# Fitting an antibody to a bacterial cupin domain

The surface this antibody covers is a patchwork of strands, loops and a short helical stretch, where hydrophobic side chains lie among acidic residues and arginines. It belongs to a bacterial cupin type-2 domain-containing protein. All structures and outcomes here are a model's predictions, plausible but untested by experiment.

Target sequence: MRNEAMQPKNVHALTAKIVRGSDSYVAEQGSVYRSGVSAESVGSSMLWLGTISLPAGRRTSAHRHRGHETALLMTAGKEIEIWSGAALERCETVLPGDYLFIPAGVPHVAVNRSTENAEFLGARNDPAANESVVLMPELDEIVP

Starting antibody Fv: VH: EVQLVESGGGLVQPGGSLRLSCAASGYDFDYSVSHWVRQAPGKGLEWVGYNLQLRGHINYNEKFKGRFTISSDKSKNTAYLQMNSLRAEDTAVYYCSRFDLITLEDYWGQGTLVTVSS VL: DIQMTQSPSSLSASVGDRVTITCRASQAISKYLAWYQQKPGKAPKLLIYSADYLQTGVPSRFSGSGSGTDFTLTISSLQPEDFATYYCQEQSGGLYTFGQGTKVEIK

Predicted structure:
Amino acid sequence: MRNEAMQPKNVHALTAKIVRGSDSYVAEQGSVYRSGVSAESVGSSMLWLGTISLPAGRRTSAHRHRGHETALLMTAGKEIEIWSGAALERCETVLPGDYLFIPAGVPHVAVNRSTENAEFLGARNDPAANESVVLMPELDEIVP
Amino acid sequence: EVQLVESGGGLVQPGGSLRLSCAASGYDFDYSVSHWVRQAPGKGLEWVGYNLQLRGHINYNEKFKGRFTISSDKSKNTAYLQMNSLRAEDTAVYYCSRFDLITLEDYWGQGTLVTVSS
Amino acid sequence: DIQMTQSPSSLSASVGDRVTITCRASQAISKYLAWYQQKPGKAPKLLIYSADYLQTGVPSRFSGSGSGTDFTLTISSLQPEDFATYYCQEQSGGLYTFGQGTKVEIK
Repeated sequence: MRNEAMQPKNVHALTAKIVRGSDSYVAEQGSVYRSGVSAESVGSSMLWLGTISLPAGRRTSAHRHRGHETALLMTAGKEIEIWSGAALERCETVLPGDYLFIPAGVPHVAVNRSTENAEFLGARNDPAANESVVLMPELDEIVP
Repeated sequence: EVQLVESGGGLVQPGGSLRLSCAASGYDFDYSVSHWVRQAPGKGLEWVGYNLQLRGHINYNEKFKGRFTISSDKSKNTAYLQMNSLRAEDTAVYYCSRFDLITLEDYWGQGTLVTVSS
Repeated sequence: DIQMTQSPSSLSASVGDRVTITCRASQAISKYLAWYQQKPGKAPKLLIYSADYLQTGVPSRFSGSGSGTDFTLTISSLQPEDFATYYCQEQSGGLYTFGQGTKVEIK
């Protein structure tokens, strides 16, 4: 049965949504998040997009993400160290403009030894606004 | 099949020493944390200490520092607990465990009984 | 040192019951908390890591929650194989202190 015009079969089909301003919060691993696109904000089913700040002189707890992948673009700051691997055996420097990929289940620590905040745009294939990470106390003491 | 087998338990007089062994087989635990945990008869679990295998970081329950020493032999995939100056209150089943940092799975032995009695 | 206090010390329950066990840390430990199950004559088994991460192979009727000082283990519908003693363990600051345990018995 045709309707009278190009009306969608689902009259209330989803539209593009804009998120303007969001509150910050301290994530379980210690960095500062602002959740932009999420299940809670726009009804996202698969994606999260937000910003992450690692303050000058601060580091995260050692942690892994559950079943999701994380992609990051460093957008501002001086540099950070990323330590990763099952025993944090790799250490790499991340600079503004660099992309960082963190596989699901890989332990990591981000360290900002500089005097400037480090800022990131982050995305993950888990739409929840608040990420519940797996904190790994066994690894916290090995990053100087 | 993954197995952890404790050995070296038995009867010892107060002031004596024992060395417990925990042999692992069926799995390579390079990326693991080894723990020792004890349980006195009819009592709860008590953590003794750990060894973070790849980095060699060792830490103890303060209660046992100076009397108990944790070590390992990577070539034998074996963890050790050296217990000195044993007291009656050290009587317990001693378990070894391994926590795999990749899979987040734990593995436990069956335990070995240490009895400290005059 | 951190002290871990479980409540209750024991409980009696029937198959199908919802069971809740609590664990309180003497100081804040973030989410550095694990839950273990132990059956008589057996070694303990890790159920939950990092307060709420359910271990592979552990039934979904088990769940953990909490952060800071107060933590909860919930069994949504108790099964015959769940009659055991349950321990929490803090994992903060390089220490691994167990609570005193909670025995779950058949009513």

Antibody residues are marked VH (heavy chain) or VL (light chain) and numbered sequentially along each chain; unmarked residues are the target's. Each mutant is built on, and compared with, the incumbent, the best design so far.

## 1. VH L104I

Q: VH L104, in CDR-H3, rests against R64. Can its isomer isoleucine stand in?

A: The substitution is expected to reduce affinity sharply, so the starting design stays. No reliable binding pose emerges. Branching nearer the backbone may fit this spot poorly.

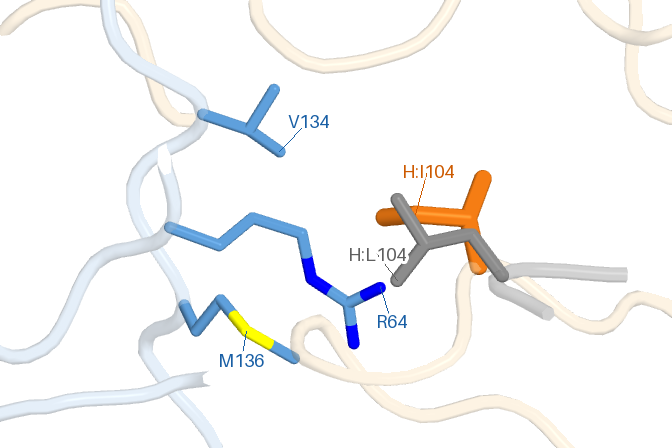
VH L104I overlaid on the incumbent's pose near R64, V134 and M136, with the old side chain gray, the new one orange and target residues blue. Here and below, any dashes link polar atoms that lie close in one sampled model; only those that persist from model to model count as bonds in the text.

## 2. VH N59Q and VL S30G

Q: VH N59 has no lasting target contact, and VL S30 only grazes L135. What comes of lengthening one and trimming the other?

A: This pair is expected to enhance affinity and becomes the incumbent. VH Q59 brushes E141, while VL G30 makes no steady contact. VH Y50 gains a hydrogen bond to the E138 backbone, VH R55 packs against A87 and VH L101 against A86, although VL K31 loses its bond to V133. The benefit may be indirect, and neither substitution can claim it alone.

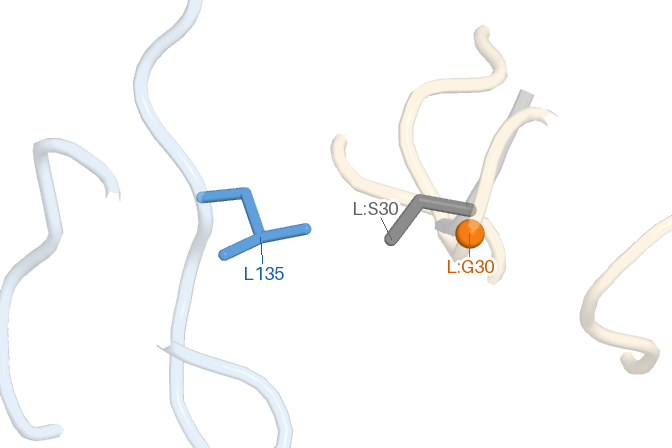
VL S30G beside L135.

## 3. VL Y49L

Q: The framework residue VL Y49 lies against V134 and hydrogen-bonds to E138. How does leucine compare?

A: Leucine is expected to enhance affinity, and it is carried forward. It loses the hydrogen bond and hardly reaches V134, but VH H35 now meets E138, VH L104 meets V134 and VL Y96 meets P137. Removing the ring may let these neighbors settle closer.

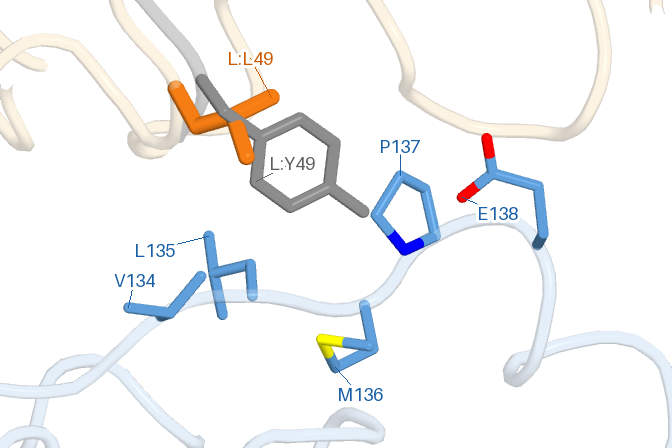
VL Y49L with the target stretch from V134 to E138.

## 4. VL L54R

Q: VL L54, in CDR-L2, makes no steady contact with the target. What does a positive charge do here?

A: Affinity is expected to stay about level, and the incumbent remains. Arginine finds no partner either, probably because the position lies outside the interface.

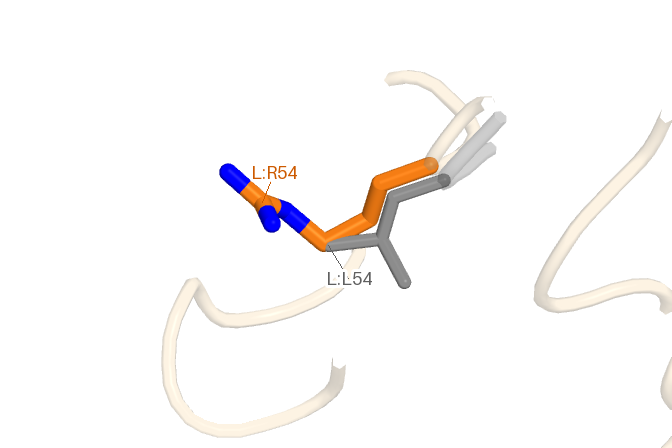
VL L54R, with no target residue near enough to draw.

## 5. VH F99L and VL Y53L/G93K

Q: VH F99 skims E138, VL Y53 packs against R66 and V134, and VL G93 skims E141. What follows from two leucines and a lysine?

A: Together they are expected to reduce affinity and are dropped. VL L53 keeps V134 but loses R66, while the other two positions remain marginal. The salt bridge from VL D52 to R66 also goes, as does VH I102's packing on A86. A looser hold on R66 is a plausible cause.

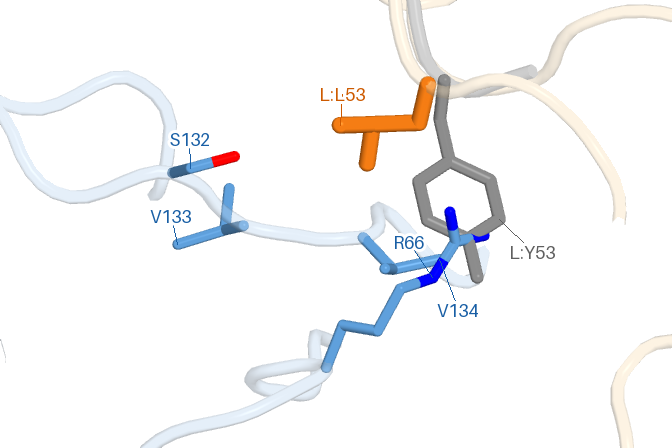
VL Y53L near R66 and V134.

## 6. VH R55Q/F99L and VL G93K

Q: VH R55 hydrogen-bonds to the backbones of A87 and L88 and packs against A87 and I142. How does glutamine fare, alongside the same substitutions at the lightly touching VH F99 and VL G93?

A: Little change in affinity is expected, so the incumbent stands. VH Q55 retains the A87 bond and the I142 contact. New contacts from VH Y31 to A87 and E89, and from VH L52 to L139, may offset its losses. The comparison casts suspicion on VL Y53L in the previous mutant.

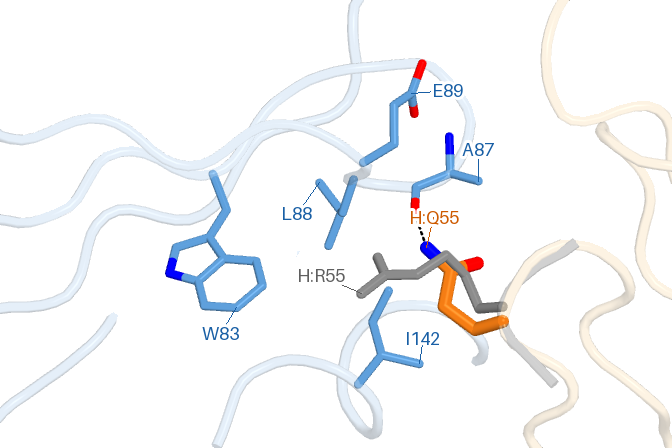
VH R55Q near A87, L88 and I142.

## 7. VL Y53F/G93A

Q: VL Y53 lies on R66 and V134, and VL G93 just reaches E141. What if the first loses its hydroxyl and the second gains a methyl?

A: The expected affinity is much the same, and neither is kept. VL F53 preserves both contacts, suggesting that the ring does the work. VL A93 has no steady partner.

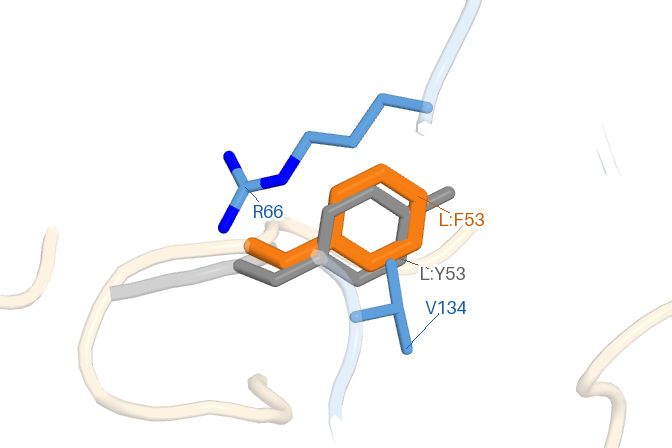
VL Y53F against R66 and V134.

## 8. VL G93K/L95R/Y96F

Q: In CDR-L3, VL G93 grazes E141, VL L95 has no stable contact, and VL Y96 packs against P137 and E138 while bonding to the latter's backbone. What do two positive charges and a phenylalanine bring?

A: The trio is expected to enhance affinity, making it the new incumbent. VL F96 keeps the packing without the bond, VL K93 only grazes E141, and VL R95 stays unengaged. These contacts do not explain the gain, though longer-range attraction to the acidic patch could contribute.

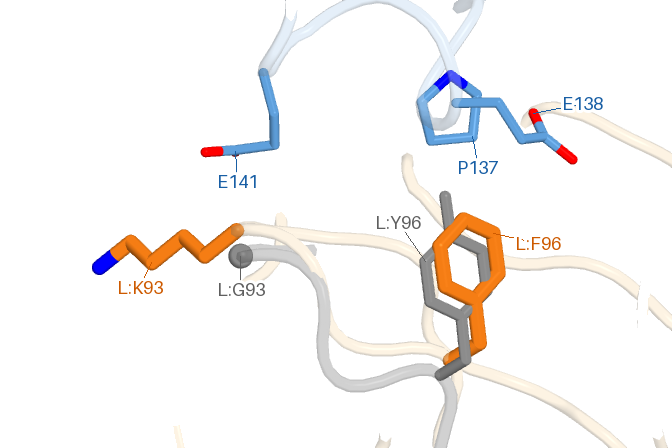
VL Y96F and VL G93K near P137, E138 and E141.

## 9. VH V33K/I102D

Q: VH V33 touches E138, while VH I102 packs against A86 and bonds to R64 through its backbone. Do charges opposite to E138 and R64 suit these places?

A: They are expected to reduce affinity greatly and are discarded. The model finds no dependable pose. Burying charges in snug sites may cost more than pairing them repays, though either substitution could be responsible.

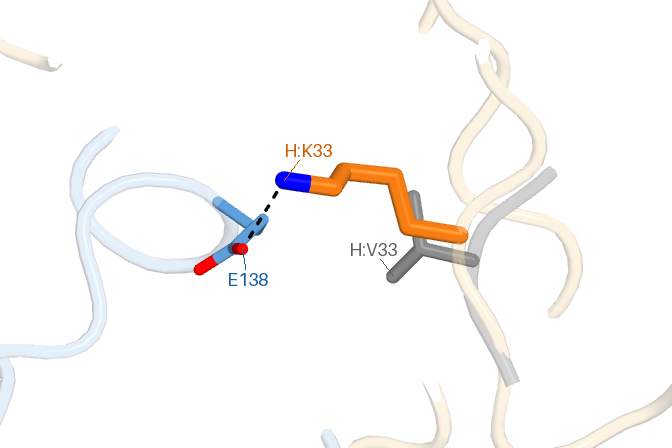
VH V33K beside E138.

## 10. VH Y50H and VL F96W

Q: VH Y50 packs against E138 and bonds to its backbone, and VL F96 covers P137 and E138. What happens when one ring shrinks and the other grows?

A: This combination is expected to reduce affinity, leaving the incumbent in place. VL W96 holds both contacts, but VH H50 scarcely reaches E138, and VH H35 loses its hydrogen bond and packing there. The cradle around E138 seems to loosen.

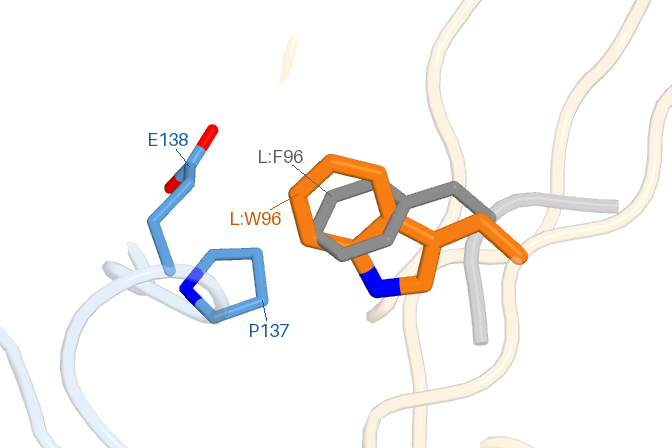
VL F96W against P137 and E138.

## 11. VH Y31R/Y50V/L52F

Q: VH Y31 rests on A86, VH Y50 holds E138, and VH L52 touches I142. How do arginine, valine and phenylalanine serve in their places?

A: The mutant is expected to reduce affinity steeply and is set aside. VH R31 only skims A86, VH V50 loses the target, and VH F52 shifts to E138 and E141. VH H35 again releases E138, hinting that it depends on the neighboring tyrosine.

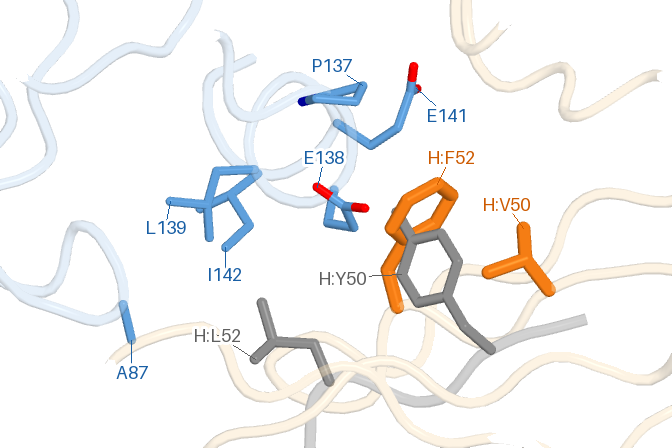
VH L52F and VH Y50V near E138, E141 and I142.

## 12. VH R55V/L101G/L104I

Q: VH R55 grips A87, L88 and I142. VH L101 packs against A86, A87, M136 and L139, and VH L104 against R64, V134 and M136. What results from valine, glycine and isoleucine here?

A: These substitutions are expected to reduce affinity severely, and none is retained. VH V55 touches only A87, VH G101 keeps just the position's backbone bond to R64, and VH I104 touches only R64. Lost hydrophobic packing probably matters, though the blame cannot be divided.

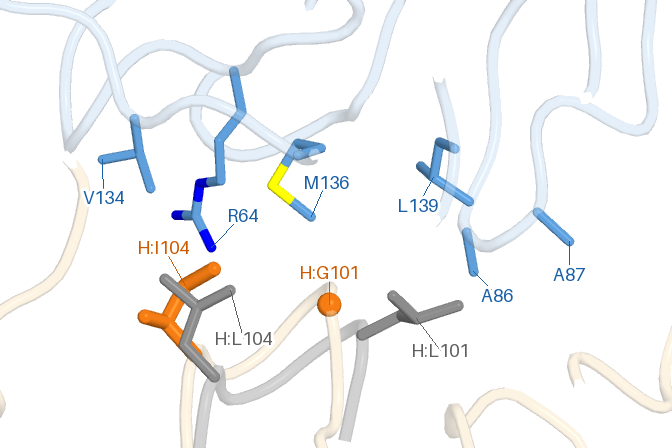
VH L101G and VH L104I near R64, A86, V134, M136 and L139.

## 13. VL S50D

Q: VL S50 hydrogen-bonds to the L135 backbone, with R66 nearby. How does aspartate do?

A: On its own it is expected to reduce affinity by a wide margin, so serine stays. VL D50 forms a salt bridge with R66 and packs against V134 and L135, but gives up the backbone bond and sits near the like-charged E28. Those costs apparently outweigh the new pairing.

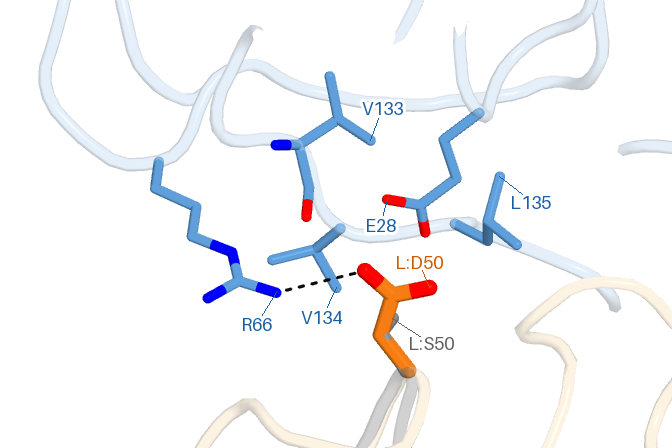
VL S50D among E28, R66, V134 and L135.

## 14. VL Y53F

Q: VL Y53 still packs against R66 and V134. What does removing its hydroxyl do in isolation?

A: Affinity is expected to be essentially unchanged, and tyrosine remains. Phenylalanine makes the same contacts, so the hydroxyl appears dispensable.

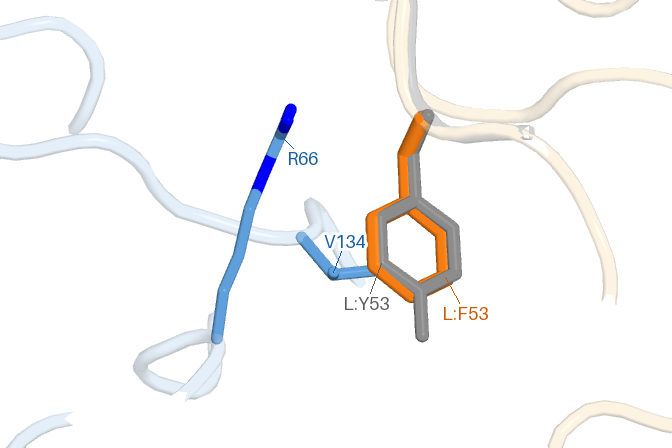
VL Y53F beside R66 and V134.

## 15. VH Q59H and VL S50L

Q: VH Q59 brushes E141, and VL S50 bonds to the L135 backbone. What is the effect of histidine and leucine?

A: The pair is expected to reduce affinity heavily and is not adopted. No trustworthy pose is found. Leucine, bulkier than serine and lacking its hydroxyl, is the likelier cause, but is not tested alone.

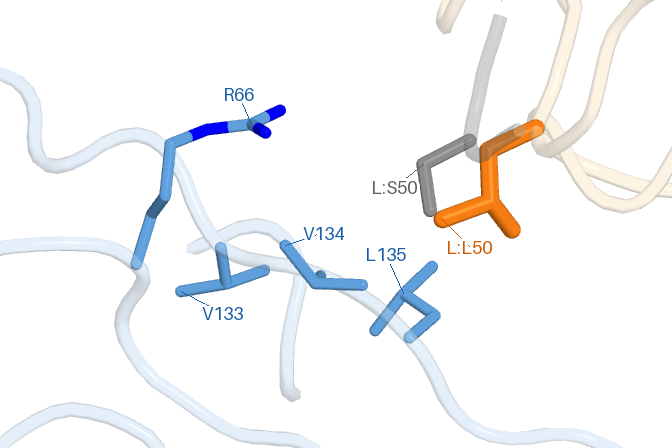
VL S50L near R66, V134 and L135.

## 16. VH L101I and VL S50P

Q: VH L101 nestles among A86, A87, M136 and L139, while VL S50 supplies its bond to L135. How do isoleucine and proline compare?

A: They are expected to reduce affinity drastically, and the incumbent holds. The pose is too uncertain to read contacts from. Proline cannot donate a hydrogen bond and isoleucine may pack differently, so either could be at fault.

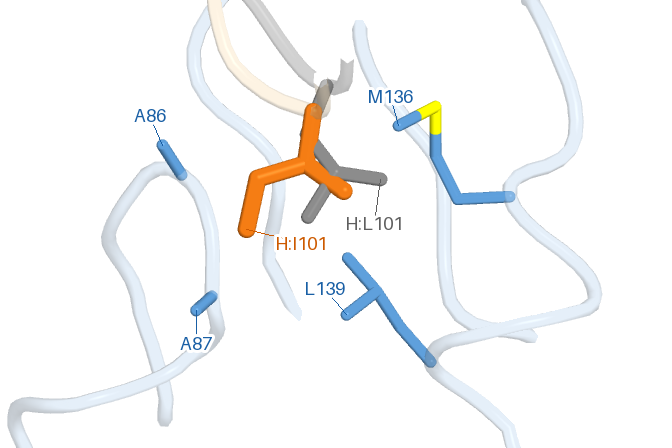
VH L101I overlaid on the incumbent's pose, near A86, A87, M136 and L139.

## 17. VL Y32V

Q: VL Y32, in CDR-L1, hydrogen-bonds to S61 and D140 and packs against L135 and P137. What does valine make of this site?

A: Valine is expected to reduce affinity and is passed over. It keeps the packing but loses both hydrogen bonds, suggesting that this tyrosine's reach and hydroxyl count.

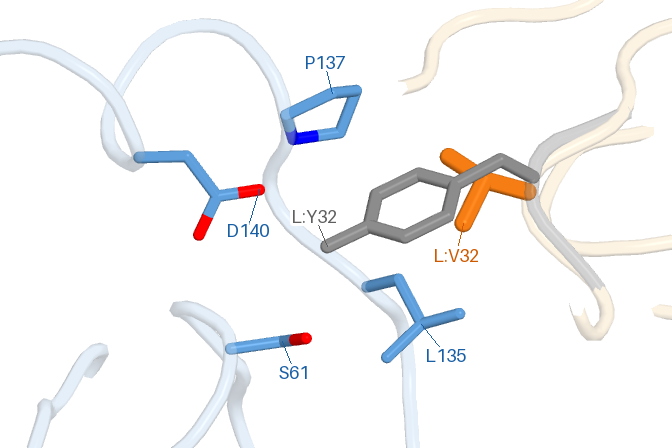
VL Y32V near S61, L135, P137 and D140.

## What this target wants

The best design is mutant 8, which carries VH N59Q and VL S30G/Y49L/G93K/L95R/Y96F. Its interface is confidently modelled, and its predicted affinity is far above that of the start.

Final sequences: VH: EVQLVESGGGLVQPGGSLRLSCAASGYDFDYSVSHWVRQAPGKGLEWVGYNLQLRGHIQYNEKFKGRFTISSDKSKNTAYLQMNSLRAEDTAVYYCSRFDLITLEDYWGQGTLVTVSS VL: DIQMTQSPSSLSASVGDRVTITCRASQAIGKYLAWYQQKPGKAPKLLILSADYLQTGVPSRFSGSGSGTDFTLTISSLQPEDFATYYCQEQSKGRFTFGQGTKVEIK

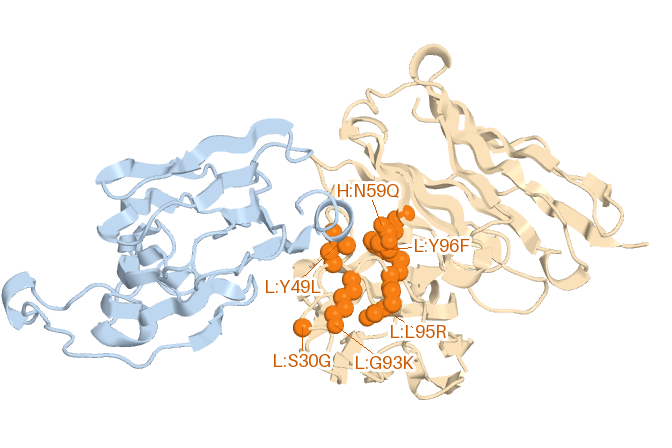
The final complex, with the target pale blue, the antibody pale orange and side chains that differ from the start as orange spheres.

The predictions favor leucines at VH 101 and VH 104 to cover the hydrophobic patch around A86, V134, M136 and L139, with the CDR-H3 backbone bonding to R64. They favor enclosing E138 with VH V33, VH H35, VH Y50 and VL F96, and gripping the A87 loop with a long hydrogen-bond donor at VH 55.

On the light chain, they favor tyrosine at VL 32 for S61 and D140, serine at VL 50 for the L135 backbone, and an aromatic ring at VL 53 beside the salt bridge from VL D52 to R66. Leucine is preferred to tyrosine at VL 49.

The changes they argue against are reshaping the CDR-H3 leucines, shrinking VH Y50, replacing VL S50, and putting charges into packed sites merely because an opposite charge lies nearby.